Researcher: The surface this antibody Fv covers is a patch of helices and loops, mixing aromatic and charged side chains, on a DUF7660 domain-containing protein from a Chitinophagaceae bacterium.

The target sequence is: MQFPDTNNINSRESFIEFIELLHADLNQNKEKWENSTLETFLETLAQYAKDIQGYYDYSTPGINADTPSWKVFADMLIGASVYE

The starting design is: VH: DVQLQESGPSLVKPSQTLSLTCSVTGDSISSFFWSWIRKFPGNRLEYMGYVFYNDDTIYNPSLKSRISITRDTSKNQYYLDLNSVTTEDTATYYCANRNGRYWGQGTLVTVSA VL: DIVLTQSPATLSVTPGNSVSLSCRASQSVGYRLHWYQQKSHESPRLLIKARGERMSGIPSRFSGSGSGTDFTLSINSVETEDFGMYFCQQNQPFLITFGGGTKLEIK

This is the structural model for those sequences.
């Protein structure tokens, strides 16, 4: 399963579709998720949320993680699945 | 089963661009993160950078002006380009997934006149 | 960037004895410190991932401990196949760095 481009996640509807894709990916590729249990996923979500400004600073300068958006929330969820 | 294999030249002249290919089988590079690492003579490892599923990249700051990591999902390959090499870039180059579970065998690249 | 300092640089041990390898981070990495082994002419192999979790297929004589800035890889009753390089690695925030390595060699 390929994760979607989060630049296109800009509404409640597109965020719902993203969550459905993320859930399907867990079911199909669980062994590839670094954080595949609720406990590890939530622990990592908190840490990735703390660190995500670093991601934007390297990849997409100008994004401020303190400005909430559907894209930022989706990026945090993807990171929580694979961040170690 | 996931397998990674590096390919490219074993000898590169100073000031040229070092270009390597990682061929991946058993998994799609369209997902997750894919890395280049090198080991210098003297056994020091350096993480060079990685490319994201969305083509974003994170590079080691010491290499940022010279490095490019790209991918071609239709070939299931990703690439390293390192510009303006010197003899200090002589190393064994590895491709690996970001979480370190799958590694290529490594390819020695010598930079010499 | 987070610097990982491994000590000692070289550790000579007679097979059967136990050893501890140290990794110190320049700032806290929580529990997110990983250990790799690299034998001569082989690719690195992940031994211990974050939270001291031993990877599948890694012998139980290997264990990882520590949190924050001070981490230890312990090898009980070293076997001849254990000689080689050992590296710690971290990925916080997103810049991945390795320690300088510890060479484990026969005494």
């Amino acid at each position: 399963m390929q994760f979607p481009d989060t630049n296109n996640i800009n509404s409640r509807e597109s965020f719902i579709e993203f969550i459905e894709l993320l859930h399907a990916d867990l079911n199909q590729n669980k062994e590839k998720w670094e954080n595949s249990t609720l406990e590890t996923f939530l622990e990592t979500l908190a840490q990735y949320a703390k660190d995500i400004q670093g991601y934007y600073d390297y990849s997409t300068p100008g994004i401020n993680a303190d400005t909430p958006s559907w894209k930022v929330f989706a990026d945090m969820l993807i990171g929580a699945s694979v961040y170690e | 089963d996931v397998q990674l294999q590096e390919s490219g030249p074993s000898l590169v002249k100073p000031s040229q661009t070092l270009s390597l290919t990682c061929s991946v089988t058993g998994d799609s590079i369209s997902s997750f993160f894919w890395s280049w690492i090198r080991k210098f003579p003297g056994n020091r490892l350096e993480y060079m950078g990685y490319v994201f599923y969305n083509d974003d990249t994170i590079y080691n700051p010491s290499l940022k002006s010279r490095i490019s990591i790209t991918r071609d999902t239709s070939k299931n390959q990703y690439y390293l380009d390192l510009n303006s090499v010197t003899t200090e870039d002589t190393a064994t180059y590895y491709c690996a997934n970001r979480n370190g579970r799958y590694w290529g065998q490594g390819t020695l690249v010598t930079v010499s006149a | 960037d987070i610097v990982l300092t491994q000590s000692p640089a070289t550790l000579s041990v007679t097979p059967g004895n136990s050893v501890s390898l140290s990794c110190r981070a320049s700032q806290s990495v929580g529990y997110r410190l990983h250990w790799y082994q690299q034998k001569s002419h082989e690719s690195p192999r992940l031994l211990i991932k974050a939270r001291g979790e031993r990877m599948s297929g890694i012998p139980s004589r290997f264990s990882g401990s520590g949190s924050g800035t001070d981490f230890t890889l312990s090898i009980n009753s070293v076997e001849t196949e254990d000689f080689g390089m050992y590296f710690c690695q971290q990925n916080q925030p997103f810049l991945i760095t390795f320690g300088g390595g510890t060479k484990l060699e026969i005494k």

Modeller: All the structures and binding effects we discuss are computed, and none is measured. Antibody residues are marked heavy or light and numbered sequentially along each chain; all other residues belong to the target.

Researcher: What do heavy Ser30Ala, Ser31Arg and Arg101Ile do together?

Modeller: They give a predicted loss. Originally, heavy Ser30 grazes target Gln2, heavy Ser31 hydrogen-bonds to the Met1 backbone, and heavy Arg101 forms a salt bridge with Glu34. The variant cannot be placed reliably, so its contacts are unknown. Isoleucine cannot form that bridge, which may contribute.

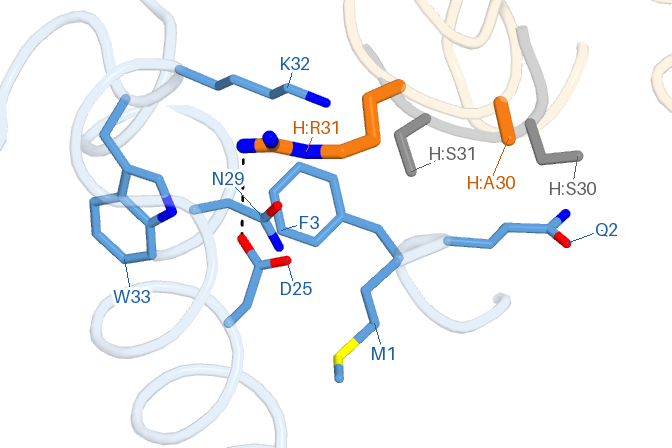
Heavy Ser31Arg and Ser30Ala near target Met1, Gln2 and Phe3, with old side chains gray, new ones orange and target residues blue. Only one of the repeated predictions is pictured each time, with dashes for its possible hydrogen bonds; the discussion ignores those that don't recur across predictions.

Researcher: And heavy Asp56Asn alone?

Modeller: It comes out behind the starting design in the prediction. The aspartate hydrogen-bonds to target Tyr55 and rests against Ser59; the asparagine's position is uncertain. Since the two are similar in size, the negative charge or the extra acceptor oxygen probably matters.

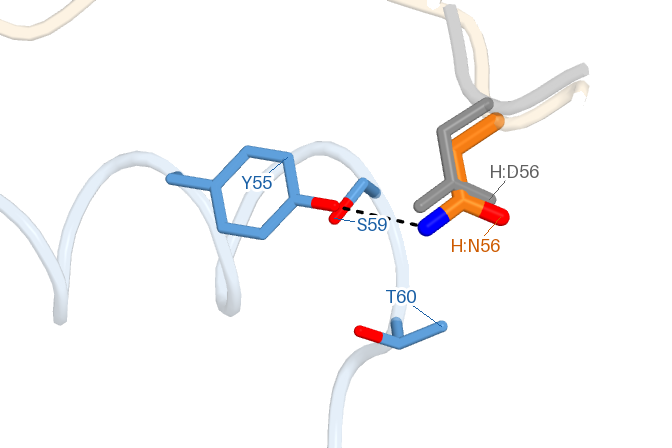
Heavy Asp56Asn with target Tyr55, Ser59 and Thr60.

Researcher: How about heavy Tyr53Lys with light Tyr31Arg?

Modeller: That variant is inferior by the score. Heavy Tyr53 lies against target Phe3 and Ile78, while light Tyr31 only brushes Glu43. No dependable arrangement emerges afterwards. Lysine may suit those hydrophobic neighbours poorly, but the substitutions cannot be judged separately.

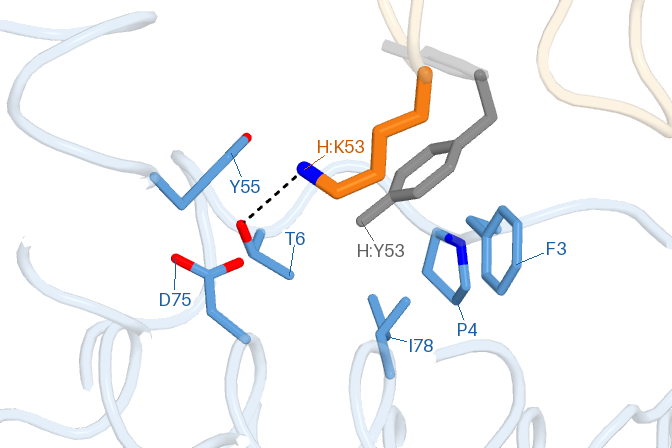
Heavy Tyr53Lys near target Phe3, Asp75 and Ile78.

Researcher: What happens with heavy Phe32Leu and Tyr53Arg?

Modeller: The result is a predicted loss. Heavy Phe32 contacts target Phe3, Lys32 and Val82, so this pair removes both its ring and that of heavy Tyr53 from around Phe3. Poorer hydrophobic packing is plausible, though the new contacts are unresolved.

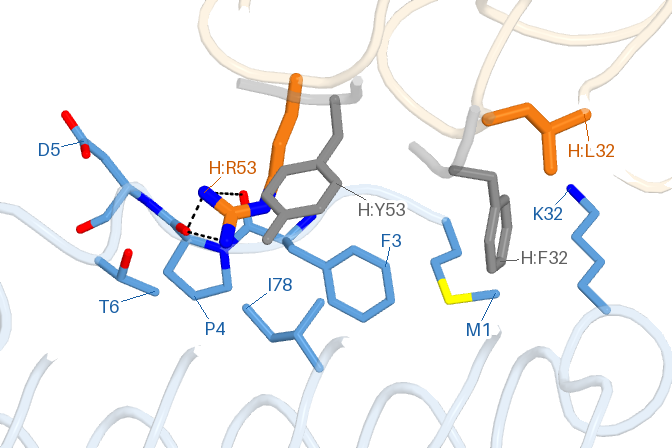
Heavy Tyr53Arg and Phe32Leu with target Phe3, Lys32 and Ile78.

Researcher: And heavy Asp27His with Tyr53Phe?

Modeller: The pair falls behind in the prediction. Heavy Asp27 has a salt bridge to target Lys32, which histidine cannot reproduce, and phenylalanine keeps the ring of heavy Tyr53 but lacks its hydroxyl. Without a trustworthy placement, either could be responsible.

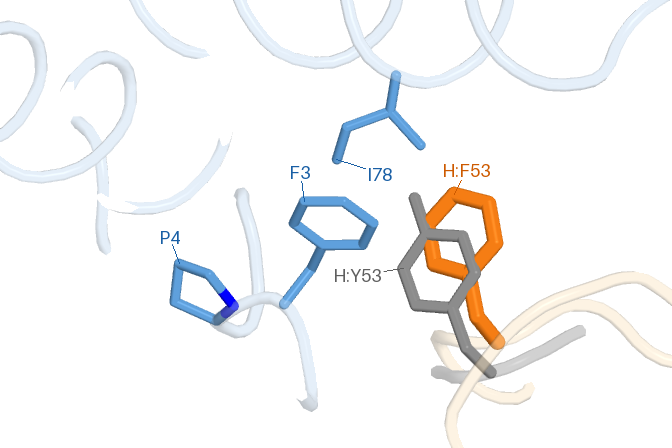
Heavy Tyr53Phe beside target Phe3, Pro4 and Ile78.

Researcher: What about heavy Asn54Asp with light Phe94Ile?

Modeller: That is a large predicted loss, and the starting design remains the current lead. Heavy Asn54 hardly reaches target Tyr55, whereas light Phe94 nestles among Tyr48, Asp51, Gly54, Tyr55 and Tyr83. The variant's geometry is uncertain. Isoleucine may underfill that aromatic site, although the added charge could also hurt.

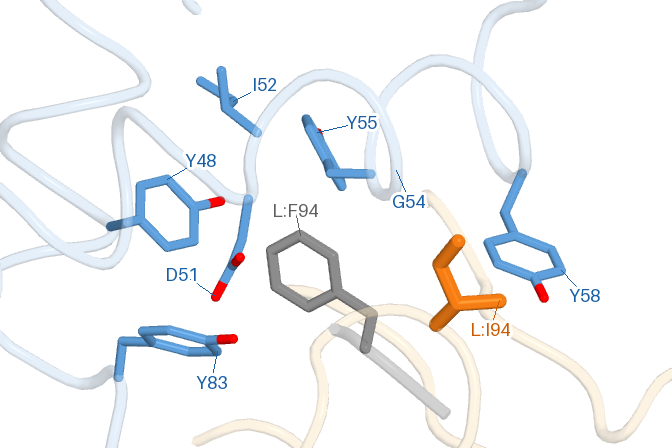
Light Phe94Ile laid onto the earlier design's pose, among target Tyr48, Tyr55 and Tyr83.

Researcher: How do heavy Arg98Tyr, light Pro93Asp and light Phe94Trp fare?

Modeller: They come out ahead in the prediction, and this variant becomes the current lead. Light Trp94 occupies the same site, reaches target Tyr58 and hydrogen-bonds to the Asp51 backbone, as an indole NH can and a phenyl ring cannot. Light Asp93 gives up proline's backbone hydrogen bond to Tyr83 and skims Tyr58. Heavy Tyr98, like the arginine, makes only glancing contact.

Elsewhere, hydrogen bonds appear from heavy Gly26 to target Lys32, heavy Tyr53 to Asp75 and heavy Asn54 to the Thr6 backbone. Heavy Ser31 loses its bond to Met1, and heavy Tyr53 leaves Phe3. The tryptophan is an appealing explanation, but the credit belongs to the set.

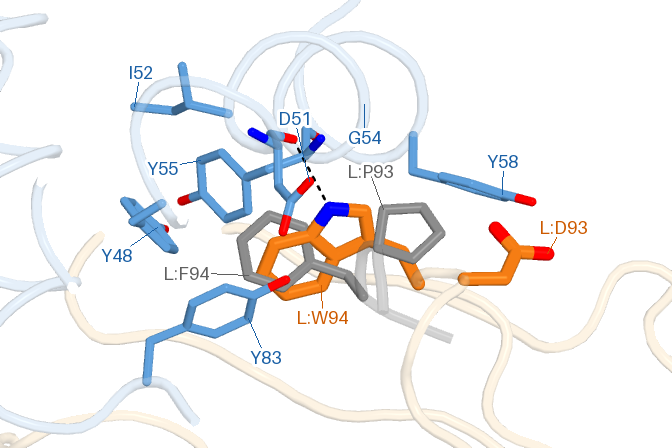
Light Phe94Trp and Pro93Asp with target Tyr48, Asp51, Tyr55, Tyr58 and Tyr83.

Researcher: What does heavy Ser30Thr do on that background?

Modeller: It brings a large predicted gain and is carried forward. Serine rests against target Gln2, while threonine makes a backbone-to-backbone hydrogen bond with Phe3. Heavy Asp27 now bonds to the Met1 backbone, heavy Ser28 meets Gln2 and heavy Phe32 reaches Tyr48, though heavy Asn54 loses its bond to the Thr6 backbone. I infer that the branched side chain favors a loop shape that fits the start of the target chain.

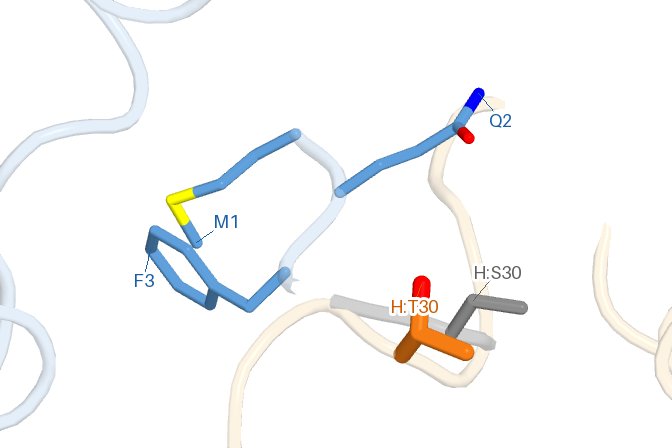
Heavy Ser30Thr beside target Met1, Gln2 and Phe3.

Researcher: And heavy Thr30Gly, Asn54Phe and Ile58Phe?

Modeller: The variant is far inferior by the score. In the current lead, heavy Thr30 pairs with the Phe3 backbone, heavy Asn54 hydrogen-bonds to target Thr6 and Tyr55, and heavy Ile58 sits against Tyr58 and Ser59. The replacements have no reliable placement. Glycine could loosen the loop, and the rings could crowd their sites or displace polar contacts.

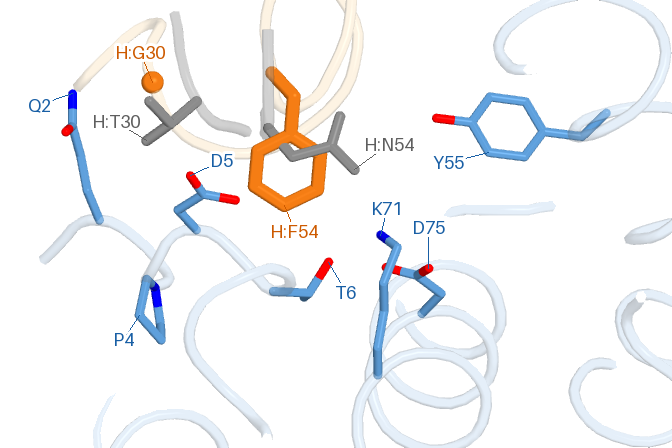
Heavy Asn54Phe and Thr30Gly with target Gln2, Asp5, Thr6 and Tyr55.

Researcher: What about heavy Gly100Tyr?

Modeller: It comes out about level in the prediction, so the current lead stays. Neither residue holds a steady contact with the target. Heavy Tyr98 gains a hydrogen bond to the Lys32 backbone while light Trp94 loses its bond to Asp51, changes that may offset each other.

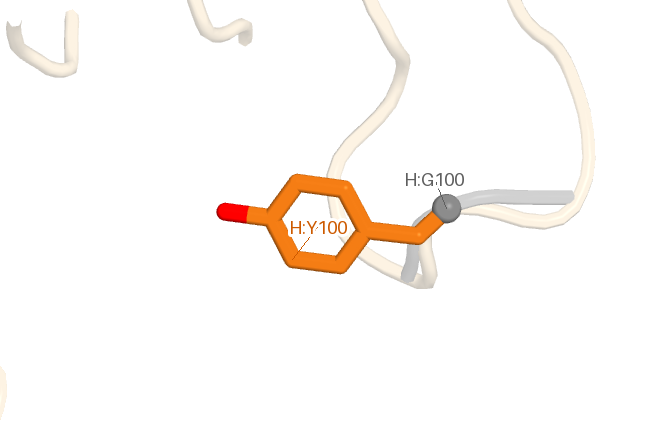
Heavy Gly100Tyr, with no target residue near enough to draw.

Researcher: How does heavy Gly26Phe with Tyr53Leu compare?

Modeller: It lands far behind in the prediction. Heavy Gly26 bonds through its backbone to target Lys32. In this lead, heavy Tyr53 touches Phe3 and Ile78 and hydrogen-bonds to Asp75. The new interface is unresolved, but leucine offers neither ring nor hydroxyl, and replacing glycine might strain the loop. This pair alone cannot distinguish those causes.

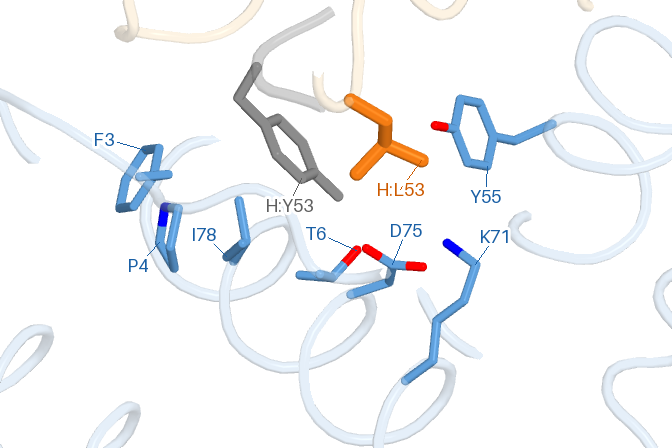
Heavy Tyr53Leu laid onto the earlier design's pose, near target Phe3, Asp75 and Ile78.

Researcher: And heavy Phe32Leu by itself?

Modeller: A large predicted loss follows. The phenylalanine spans target Tyr48, Ile78, Val82 and Tyr83, whereas leucine retains only Val82. Heavy Thr30 gains contact with Gln2 and light Arg51 bridges to Glu43, without making up the difference. This hydrophobic patch seems to need the broad, flat ring.

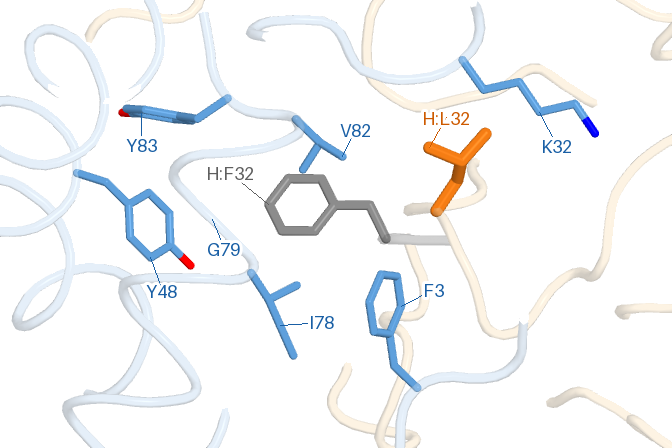
Heavy Phe32Leu among target Tyr48, Ile78, Val82 and Tyr83.

Researcher: What comes of heavy Ser28Gln, heavy Asn54Val and light Arg32His?

Modeller: By the score, they are far inferior. Heavy Ser28 lies against target Gln2, heavy Asn54 bonds to Thr6 and Tyr55, and light Arg32 has a salt bridge to Asp51 and a hydrogen bond to Tyr83. The variant cannot be positioned with confidence. Valine's side chain cannot hydrogen-bond, and histidine is shorter than arginine and mostly neutral, so lost polar contacts are a reasonable guess.

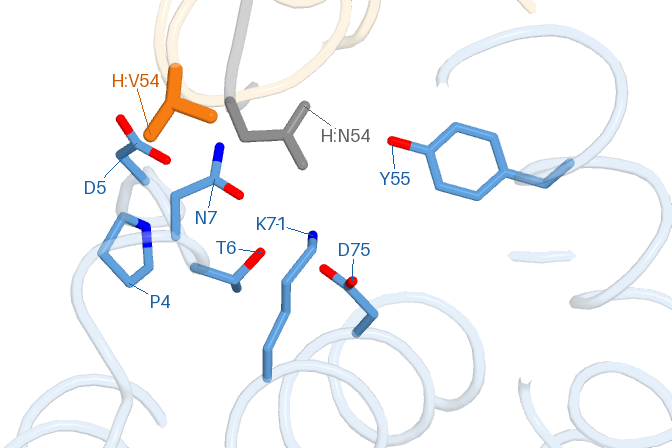
Heavy Asn54Val laid onto the earlier design's pose, near target Asp5, Thr6 and Tyr55.

Researcher: What about heavy Gly100Tyr together with light Leu95Ile?

Modeller: This variant is superior by the score and becomes the current lead. Heavy Tyr100 still has no steady target contact, and light Ile95 leans on target Tyr58 as leucine does. Heavy Ile58 gains contact with Tyr55, while light Arg32 stops packing against Tyr83. Because heavy Gly100Tyr alone is neutral, light Leu95Ile probably supplies the gain, alone or in combination. The contacts do not clearly explain why.

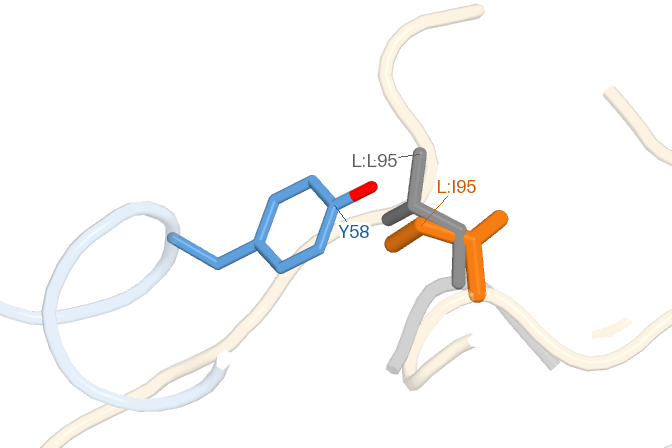
Light Leu95Ile beside target Tyr58.

Researcher: And heavy Gly26Phe alone?

Modeller: The prediction is essentially unchanged, and the substitution is not kept. The hydrogen bond to target Lys32 uses the antibody backbone and survives. That points to heavy Tyr53Leu as the likelier cause of the loss when the two are paired, although the lead differs.

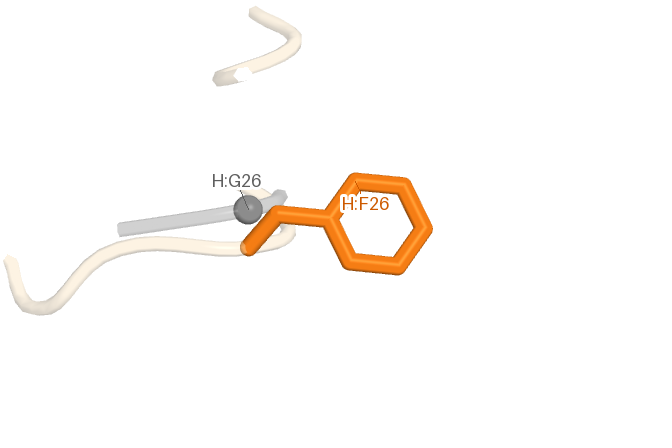
Heavy Gly26Phe, with no target residue close enough to show.

Researcher: How do heavy Tyr98Val and light Arg32Asp fare?

Modeller: They come out far behind in the prediction. Heavy Tyr98 by now rests on target Met1 and Val82, while valine only grazes Val82. Light Arg32 contacts Gln47 and bridges to Asp51; aspartate scarcely reaches Gln47 and loses the bridge. Light Trp94 also loses its Asp51 hydrogen bond and Gly54 contact, though heavy Asn99 gains a bond to the Val82 backbone. Charge repulsion and reduced packing may both contribute.

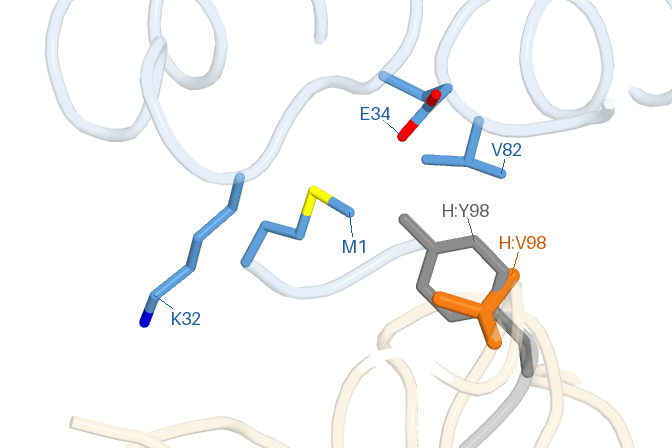
Heavy Tyr98Val with target Met1, Lys32, Glu34 and Val82.

Researcher: Which design is best overall?

Modeller: The one carrying heavy Ser30Thr, Arg98Tyr and Gly100Tyr with light Pro93Asp, Phe94Trp and Leu95Ile. It shows a large predicted gain over the start, and its interface is modelled with confidence.

Its sequence is: VH: DVQLQESGPSLVKPSQTLSLTCSVTGDSITSFFWSWIRKFPGNRLEYMGYVFYNDDTIYNPSLKSRISITRDTSKNQYYLDLNSVTTEDTATYYCANYNYRYWGQGTLVTVSA VL: DIVLTQSPATLSVTPGNSVSLSCRASQSVGYRLHWYQQKSHESPRLLIKARGERMSGIPSRFSGSGSGTDFTLSINSVETEDFGMYFCQQNQDWIITFGGGTKLEIK

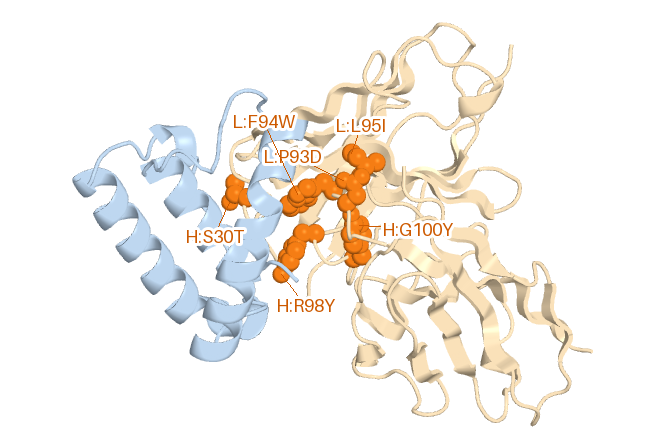
The whole final complex, with the target pale blue, the binder pale orange and side chains that differ from the start as orange spheres.

Researcher: So what does this target want from a binder?

Modeller: The predictions favor aromatic side chains on its hydrophobic patches: heavy Phe32 against target Tyr48, Ile78, Val82 and Tyr83, heavy Tyr53 on Phe3 and Ile78 with a bond to Asp75, and light Trp94 among the target's tyrosines. They also favor threonine at heavy 30, where the backbone pairs with target Phe3, and isoleucine at heavy 58 and light 95 beside Tyr58.

Around these, they favor matching polar groups: heavy Asn54 and Asp56 at target Tyr55, heavy Asp27 opposite Lys32, light Arg32 opposite Asp51, and heavy Arg101 and light Lys49 opposite Glu34. The evidence is cleanest for heavy Thr30, Phe32 and Asp56, each isolated by a single substitution; the rest relies on grouped substitutions or modelled contacts.

Heavy 26 and 100 tolerate an aromatic ring with no predicted benefit from that change alone. The predictions argue against leucine at heavy 32 and asparagine at heavy 56 and, less directly, against replacing heavy Tyr53 or Asn54, removing the ring at light 94, or giving up the positive charge at light 32.